Designing a minibinder against YfaZ

Y187 of YfaZ, a protein from Campylobacterota, lies on a strand where side chains from both helices of a 64-residue minibinder meet it. The site extends across hydrophobic strand residues to an acidic region around the target's E60 and D64. All structures and binding effects here are computed estimates, not measurements.

Target sequence: MKNILLGSVVASTLLFANNSAQININNDTVEIGGEVYLNNHYNVNDSSNYYFIVNFLNTEGYDDYSSQSLITTGFKVLNPYTDDNGISLGLGIKSVYSNENDYLFFSTPLSAFVKYELDERIYFDAEFSYAPRVLSFSDAEEYQDLKFKANYKVLEDGYAFIGFRNIETKYENGAEMKYDDSVFVGYEVKF

Starting binder: SEEEKEEKLKELHKELIEYSFKYFELVIELEETKDPEERKKIRKEKKKYIKKMIKTIAEMVALR

Predicted structure:
């Protein structure tokens, strides 16, 4: 019953274009995520674009016994100030959660986004998310996520991409965890 | 032909989605498995699907 209801909600949002889903891959880390375009549900009186973000990231530790996950949700506003140069700027807020070895990481970083559309087939984007101690709760002390991406259109609704990402968490006890610090490849579907 | 290329790309798109589902099935299976030897086997299988996904993406880029 719940799966049918969840499927119905997803199907409804799929009918209203500009949503996306992606998978981001390297040797130790995989992330699946999506963005839901919110303007379909509001009276659009401005040029800004609003998105809801959900990501699930799983990474393998240095040994065979550790596996760690981050759950991220958030909101993003992109301002297509692309009068003639293909540049968009954005701001957002996220909620980042991980529960590992009795340590609960929870933070609400603020995010900045840049998108540059070079032509119909290629775009670049970058994002930086940061939560200082005052935006970090429970066992969390600090969060940083830096991501750069180059995207290449391979199908009408599909892009392959390559990039670099650094994800670091710091806990109040001084422990640090890098969820990602490497080159990645991936694929994005827009619908 | 361009039409044959487009059909191959759509096939690769489907394969990538299938490999992604299989990867996350393995993530779930790993969470449910306690036996260390079985966990090691599942992790190896997860890495196999990571390689398949990367190869599929590379083929799509090369074809376009």
């Amino acid at each position: 019953m719940k799966n049918i209801l969840l499927g119905s909600v997803v199907a409804s949002t799929l009918l209203f274009a500009n949503n996306s889903a992606q998978i981001n891959i390297n040797n130790d880390t995989v992330e699946i995520g999506g963005e839901v375009y919110l303007n379909n549900h509001y009276n659009v009186n401005d040029s800004s674009n609003y998105y809801f973000i959900v990501n699930f990231l799983n990474t393998e530790g240095y040994d065979d016994y550790s596996s760690q996950s981050l759950i991220t949700t958030g909101f993003k506003v992109l301002n297509p100030y692309t009068d003639d140069n293909g540049i968009s700027l954005g701001l957002g807020i996220k909620s980042v959660y991980s529960n590992e070895n009795d340590y609960l990481f929870f933070s609400t970083p603020l995010s900045a986004f840049v998108k540059y559309e070079l032509d119909e087939r290629i775009y670049f984007d970058a994002e930086f998310s940061y939560a200082p101690r005052v935006l970090s709760f429970s066992d969390a002390e600090e969060y940083q996520d830096l991501k750069f991406k180059a995207n290449y259109k391979v199908l009408e609704d599909g892009y392959a991409f390559i990039g670099f990402r650094n994800i670091e968490t710091k806990y109040e006890n001084g422990a640090e965890m890098k969820y990602d610090d490497s080159v990645f490849v991936g694929y994005e579907v827009k619908f | 032909s361009e039409e044959e290329k487009e059909e191959k790309l759509k096939e690769l798109h489907k394969e990538l989605i299938e490999y992604s589902f299989k990867y996350f099935e393995l993530v779930i299976e790993l969470e449910e498995t306690k036996d260390p030897e079985e966990r090691k086997k599942i992790r190896k299988e997860k890495k196999k699907y990571i390689k398949k996904m990367i190869k599929t993406i590379a083929e799509m880029v090369a074809l376009r």

Is R64L an upgrade over the starting design for binding? Result: No, it is a predicted downgrade. At the binder's tail, R64 lies against the target's Y152 and V154 and hydrogen-bonds to the V154 backbone. Leucine keeps the packing but cannot make that bond. This loss, along with a few hydrophobic contacts lost elsewhere, may explain the decline.

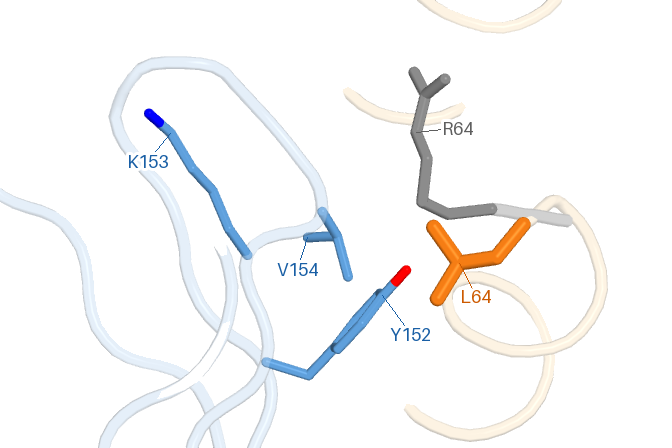
R64L near the target's Y152 and V154, with the old side chain gray, the new one orange and target residues blue. Each close-up shows one of several predicted models, with close polar atoms joined by dashes; a bond that most other predictions lack is treated as absent in the text.

Does the S20A variant outperform the starting design? Result: No, they are predicted to bind alike. Serine and alanine at this first-helix position both only graze the target's I23, so the hydroxyl seems to matter little.

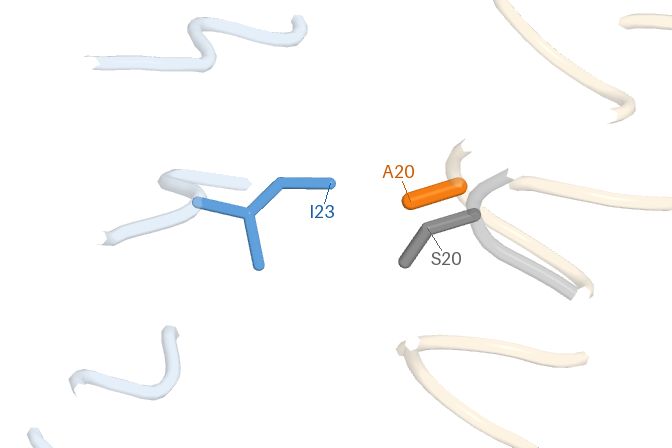
S20A beside the target's I23.

Would H13E impair recognition of the target? Result: No, predicted recognition improves greatly, making this the best design so far. On the first helix, H13 touches the target's L155, Y187 and V189 and hydrogen-bonds to Y187. Glutamate keeps all but the V189 contact. A carboxylate may be a better acceptor for the tyrosine hydroxyl, though the contacts do not explain so large a gain.

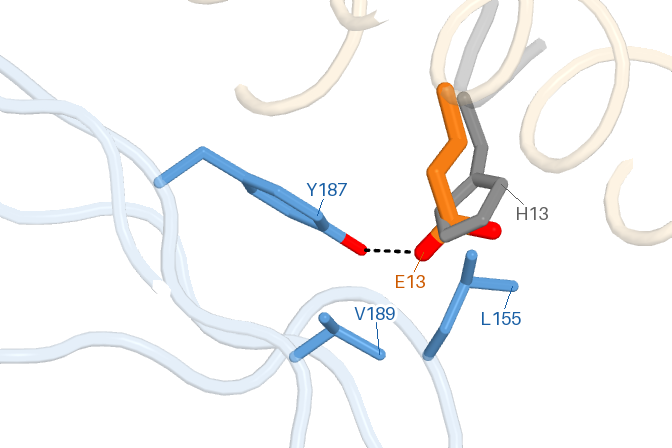
H13E among the target's L155, Y187 and V189.

If I add L16F to the H13E design, does binding go down? Result: No, it is predicted to hold steady. L16, on the first helix, rests on the target's Y187, and phenylalanine also reaches I23 and I25. The extra hydrophobic contact brings no evident benefit, so leucine stays.

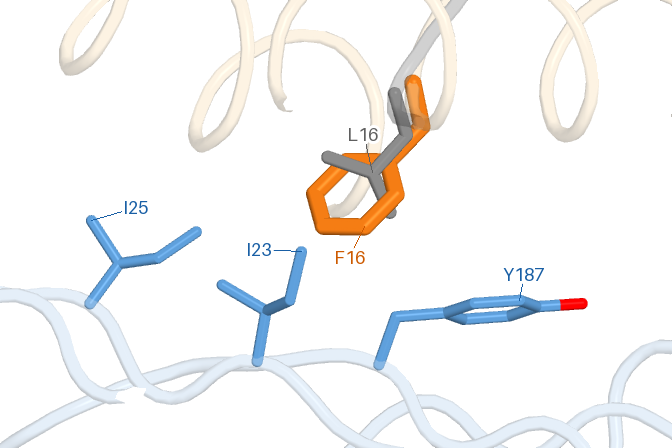
L16F with the target's I23, I25 and Y187.

Would L9M/R43H/V61M cost the binder some binding? Result: No, modelled binding is about the same, and the swaps are not kept. On the first helix, M9 adds the target's V154 to the existing L155 contact. On the second, M61 shifts from the target's Y152 to A160 and F161, while H43 trades salt bridges with E60 and D64 for packing and a backbone hydrogen bond. Gains and losses may cancel.

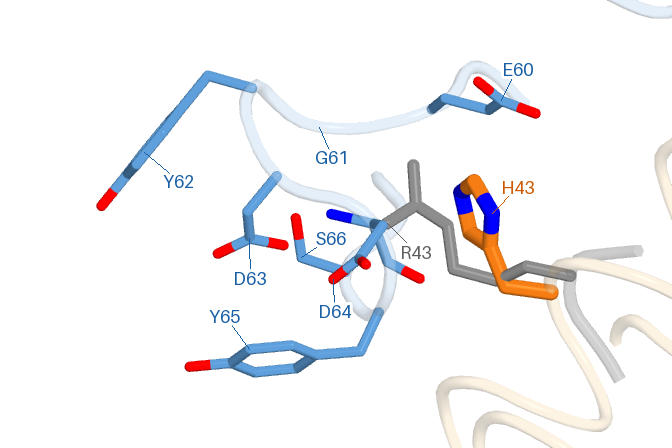
R43H beside the target's E60, D64 and Y65.

Should I expect M60Y to boost binding? Result: No, expect a steep decline. M60, late in the second helix, lies against the target's Y187, and tyrosine also reaches V154. However, the binder's K10 and E13 lose the target's L155, I54 loses V185, and E13 sits near the like-charged D157. The bulky ring may be disturbing the surrounding fit.

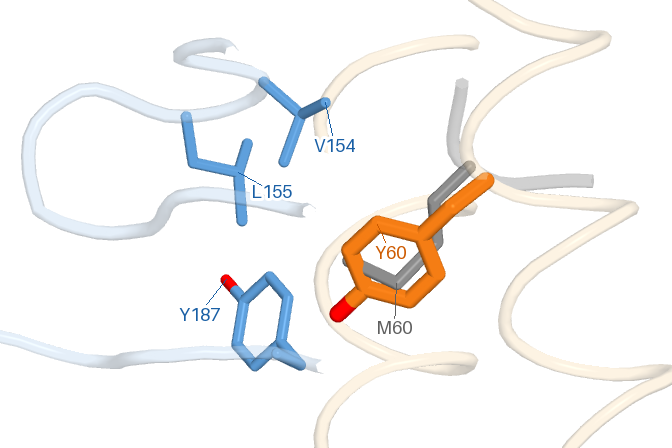
M60Y near the target's V154, L155 and Y187.

Is I57V an upgrade over the best design so far? Result: Yes, it is a predicted upgrade, and it is carried forward with H13E. On the second helix, I57 contacts the target's V185, G186 and Y187. Valine gives up Y187, while the binder's L16 gains the target's I23. A shorter side chain may let the helices settle more comfortably onto the strands.

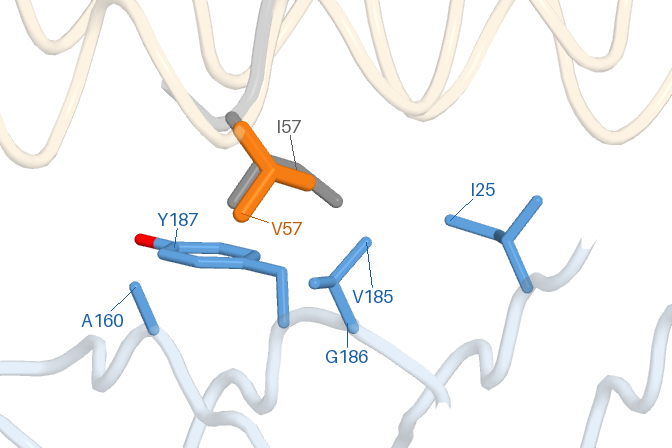
I57V over the target's V185, G186 and Y187.

Does adding L30F outperform H13E/I57V alone? Result: No, their computed binding is alike. Late in the first helix, leucine just brushes the target's S67, whereas phenylalanine lies against Y65, S66 and S67. Covering this largely polar edge apparently adds little.

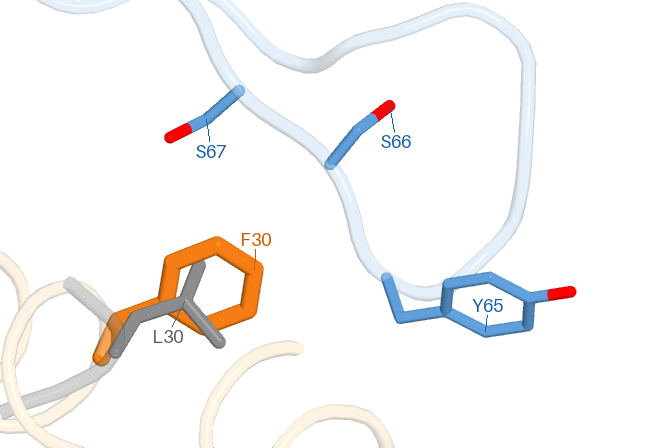
L30F beside the target's Y65, S66 and S67.

Is it true that V27Q would impair recognition? Result: No, predicted recognition stays steady. V27, on the first helix, touches the target's N58, and glutamine adds a hydrogen bond to it. That bond may only repay the cost of taking both amides away from water.

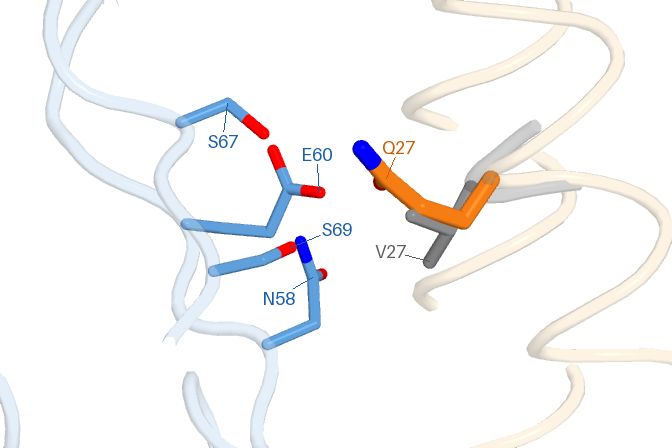
V27Q near the target's N58, E60, S67 and S69.

So if I introduce R39L, does binding drop? Result: No, it is expected to hold. R39, early in the second helix, has no consistent partner in the best design so far, and leucine only skims the target's Y65. Little is lost or gained there.

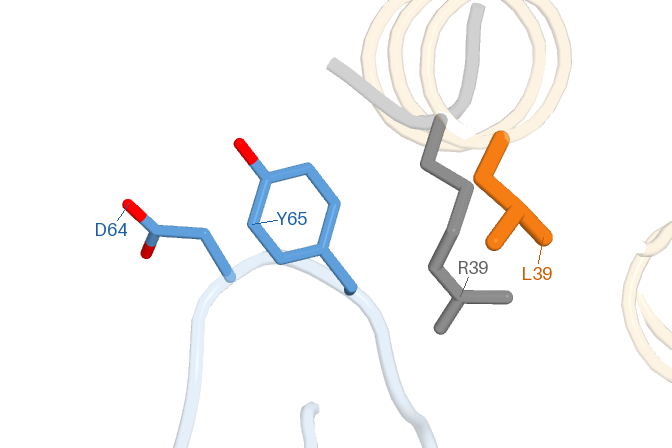
R39L near the target's D64 and Y65.

True or false: would M60I cost some binding? Result: False, predicted binding is retained. Like tyrosine, isoleucine touches the target's V154 and Y187, and the binder's I54 loses V185. This time no L155 contact is lost, which suggests that a smaller aliphatic residue fits where the ring does not, although I57V is now present too.

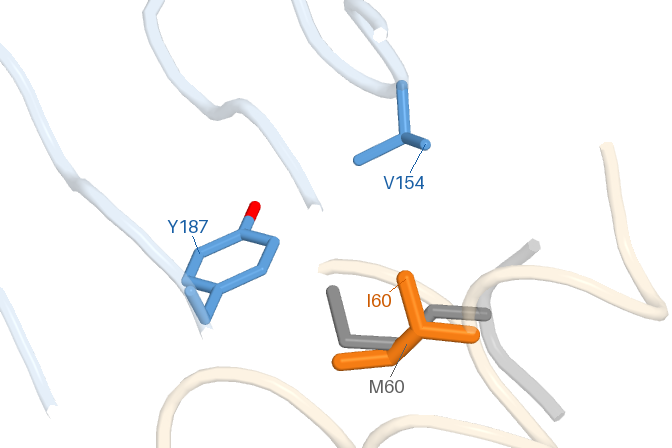
M60I against the target's V154 and Y187.

Should I expect a boost from P36K/R43K/I50Q? Result: No, expect no real change in binding. All three lie on the second helix. K36 newly touches the target's Y65. Where R43 now only grazes the target, K43 forms a salt bridge with E60 and hydrogen bonds to the D63 and S66 backbones. Q50 exchanges isoleucine's packing on I25 and N27 for backbone bonds to N26 and N27. The binder's K47 loses its salt bridge with D28, perhaps offsetting the gains.

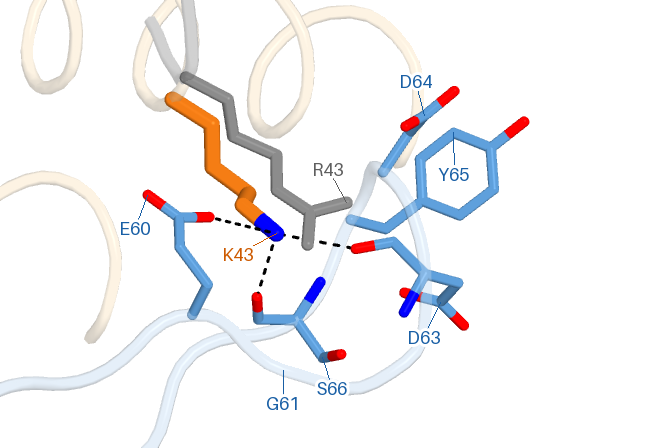
R43K among the target's E60, D63, D64, Y65 and S66.

Is S20P an upgrade for binding? Result: No, it is a predicted sideways move. Proline keeps the contact serine now makes with the target's I23 and adds I32, while the binder's V57 loses V185. Proline also tends to strain a helix, which could cancel any packing benefit.

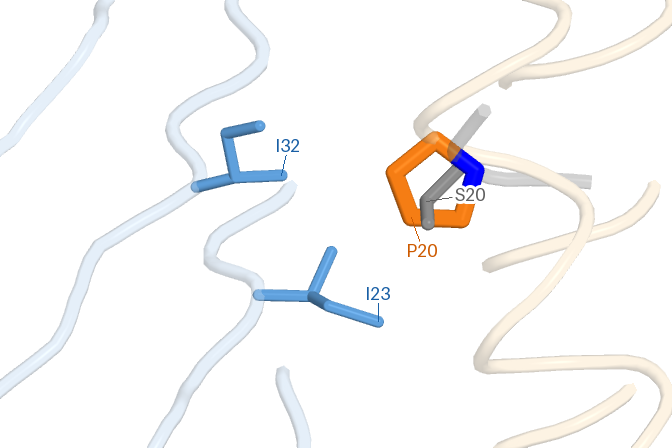
S20P with the target's I23 and I32.

Does the K34F variant outperform the best design so far? Result: No, they are predicted to perform alike. This position is in the loop between the binder's helices, where neither side chain makes lasting contact with the target.

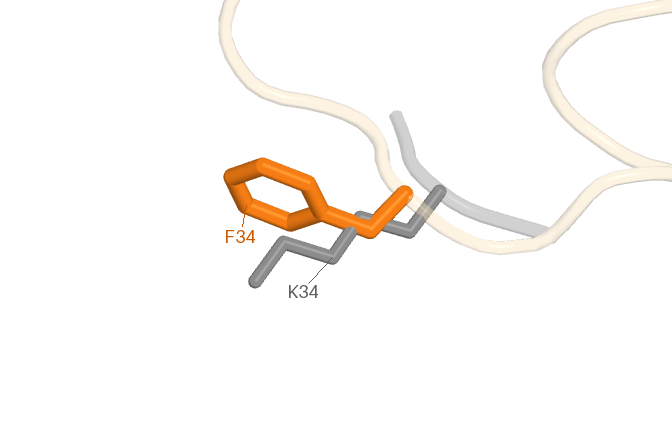
K34F, with no target residue close enough to be drawn.

Would Y23I impair recognition? Result: No, modelled recognition is about level. Y23, on the first helix, touches the target's V30 and hydrogen-bonds to N58, while isoleucine keeps only V30. The binder's K46 also loses its bond to N58, but E31 gains bonds to N58 and S69, which may compensate.

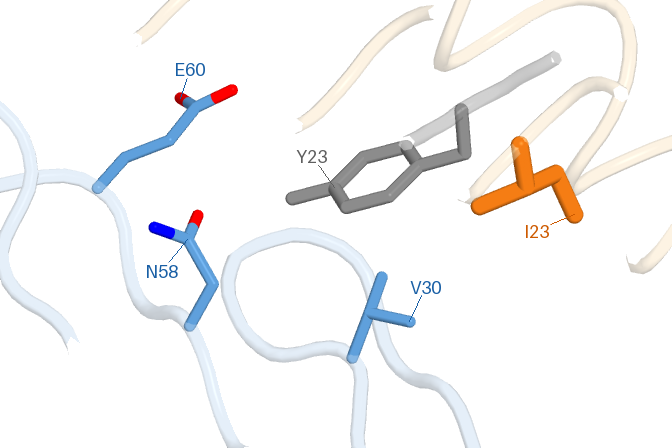
Y23I near the target's V30, N58 and E60.

If I add K10R/R43K/I50R to H13E/I57V, does binding go down? Result: No, predicted binding goes up, and all three swaps are kept. On the first helix, R10 retains lysine's contact with the target's L155 and adds a salt bridge to D157. K43 again engages E60 and the loop backbone. R50 preserves isoleucine's contacts with I25, N27 and V30 while adding a bond to the N27 backbone and a salt bridge to E60. The binder's K47 again loses D28. Better charge pairing plausibly explains the gain, but no swap is tested alone, and R43K also appears in a variant with no gain.

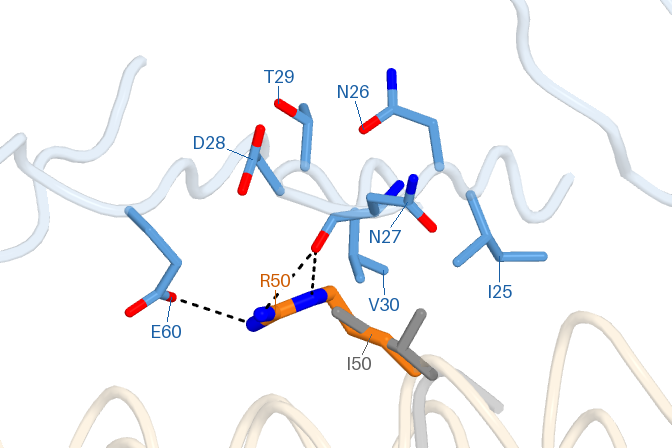
I50R among the target's I25, N27, D28, V30 and E60.

The best design overall is K10R/H13E/R43K/I50R/I57V, with a confidently modelled interface and far better predicted binding than the start.

Final binder: SEEEKEEKLRELEKELIEYSFKYFELVIELEETKDPEERKKIKKEKKKYRKKMIKTVAEMVALR

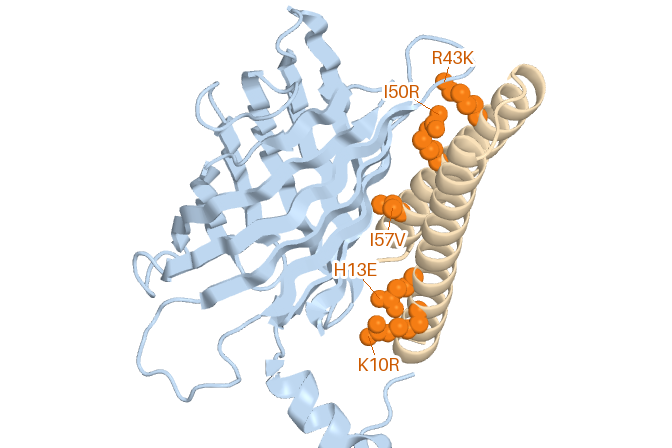
The whole final complex, with the target pale blue, the binder pale orange and the changed side chains as orange spheres.

What does this target want from a binder? Around the target's Y187, the predictions favor glutamate at binder position 13 as a hydrogen-bond partner and a compact valine at 57, over V185 and G186. These are the only swaps that help on their own. The binder's L9, L16, F24, M53, I54 and M60 supply the hydrophobic face against the strands.

Toward the target's acidic residues, the predictions favor the binder's R10, K43 and R50 as a set: long, positive side chains that pack while pairing with D157 or E60. They argue against tyrosine at binder position 60, though isoleucine is tolerated, and against replacing R64 with leucine, which loses a hydrogen bond to the target's backbone. Extra contact alone, as at binder positions 16, 27 and 30, brings no predicted gain.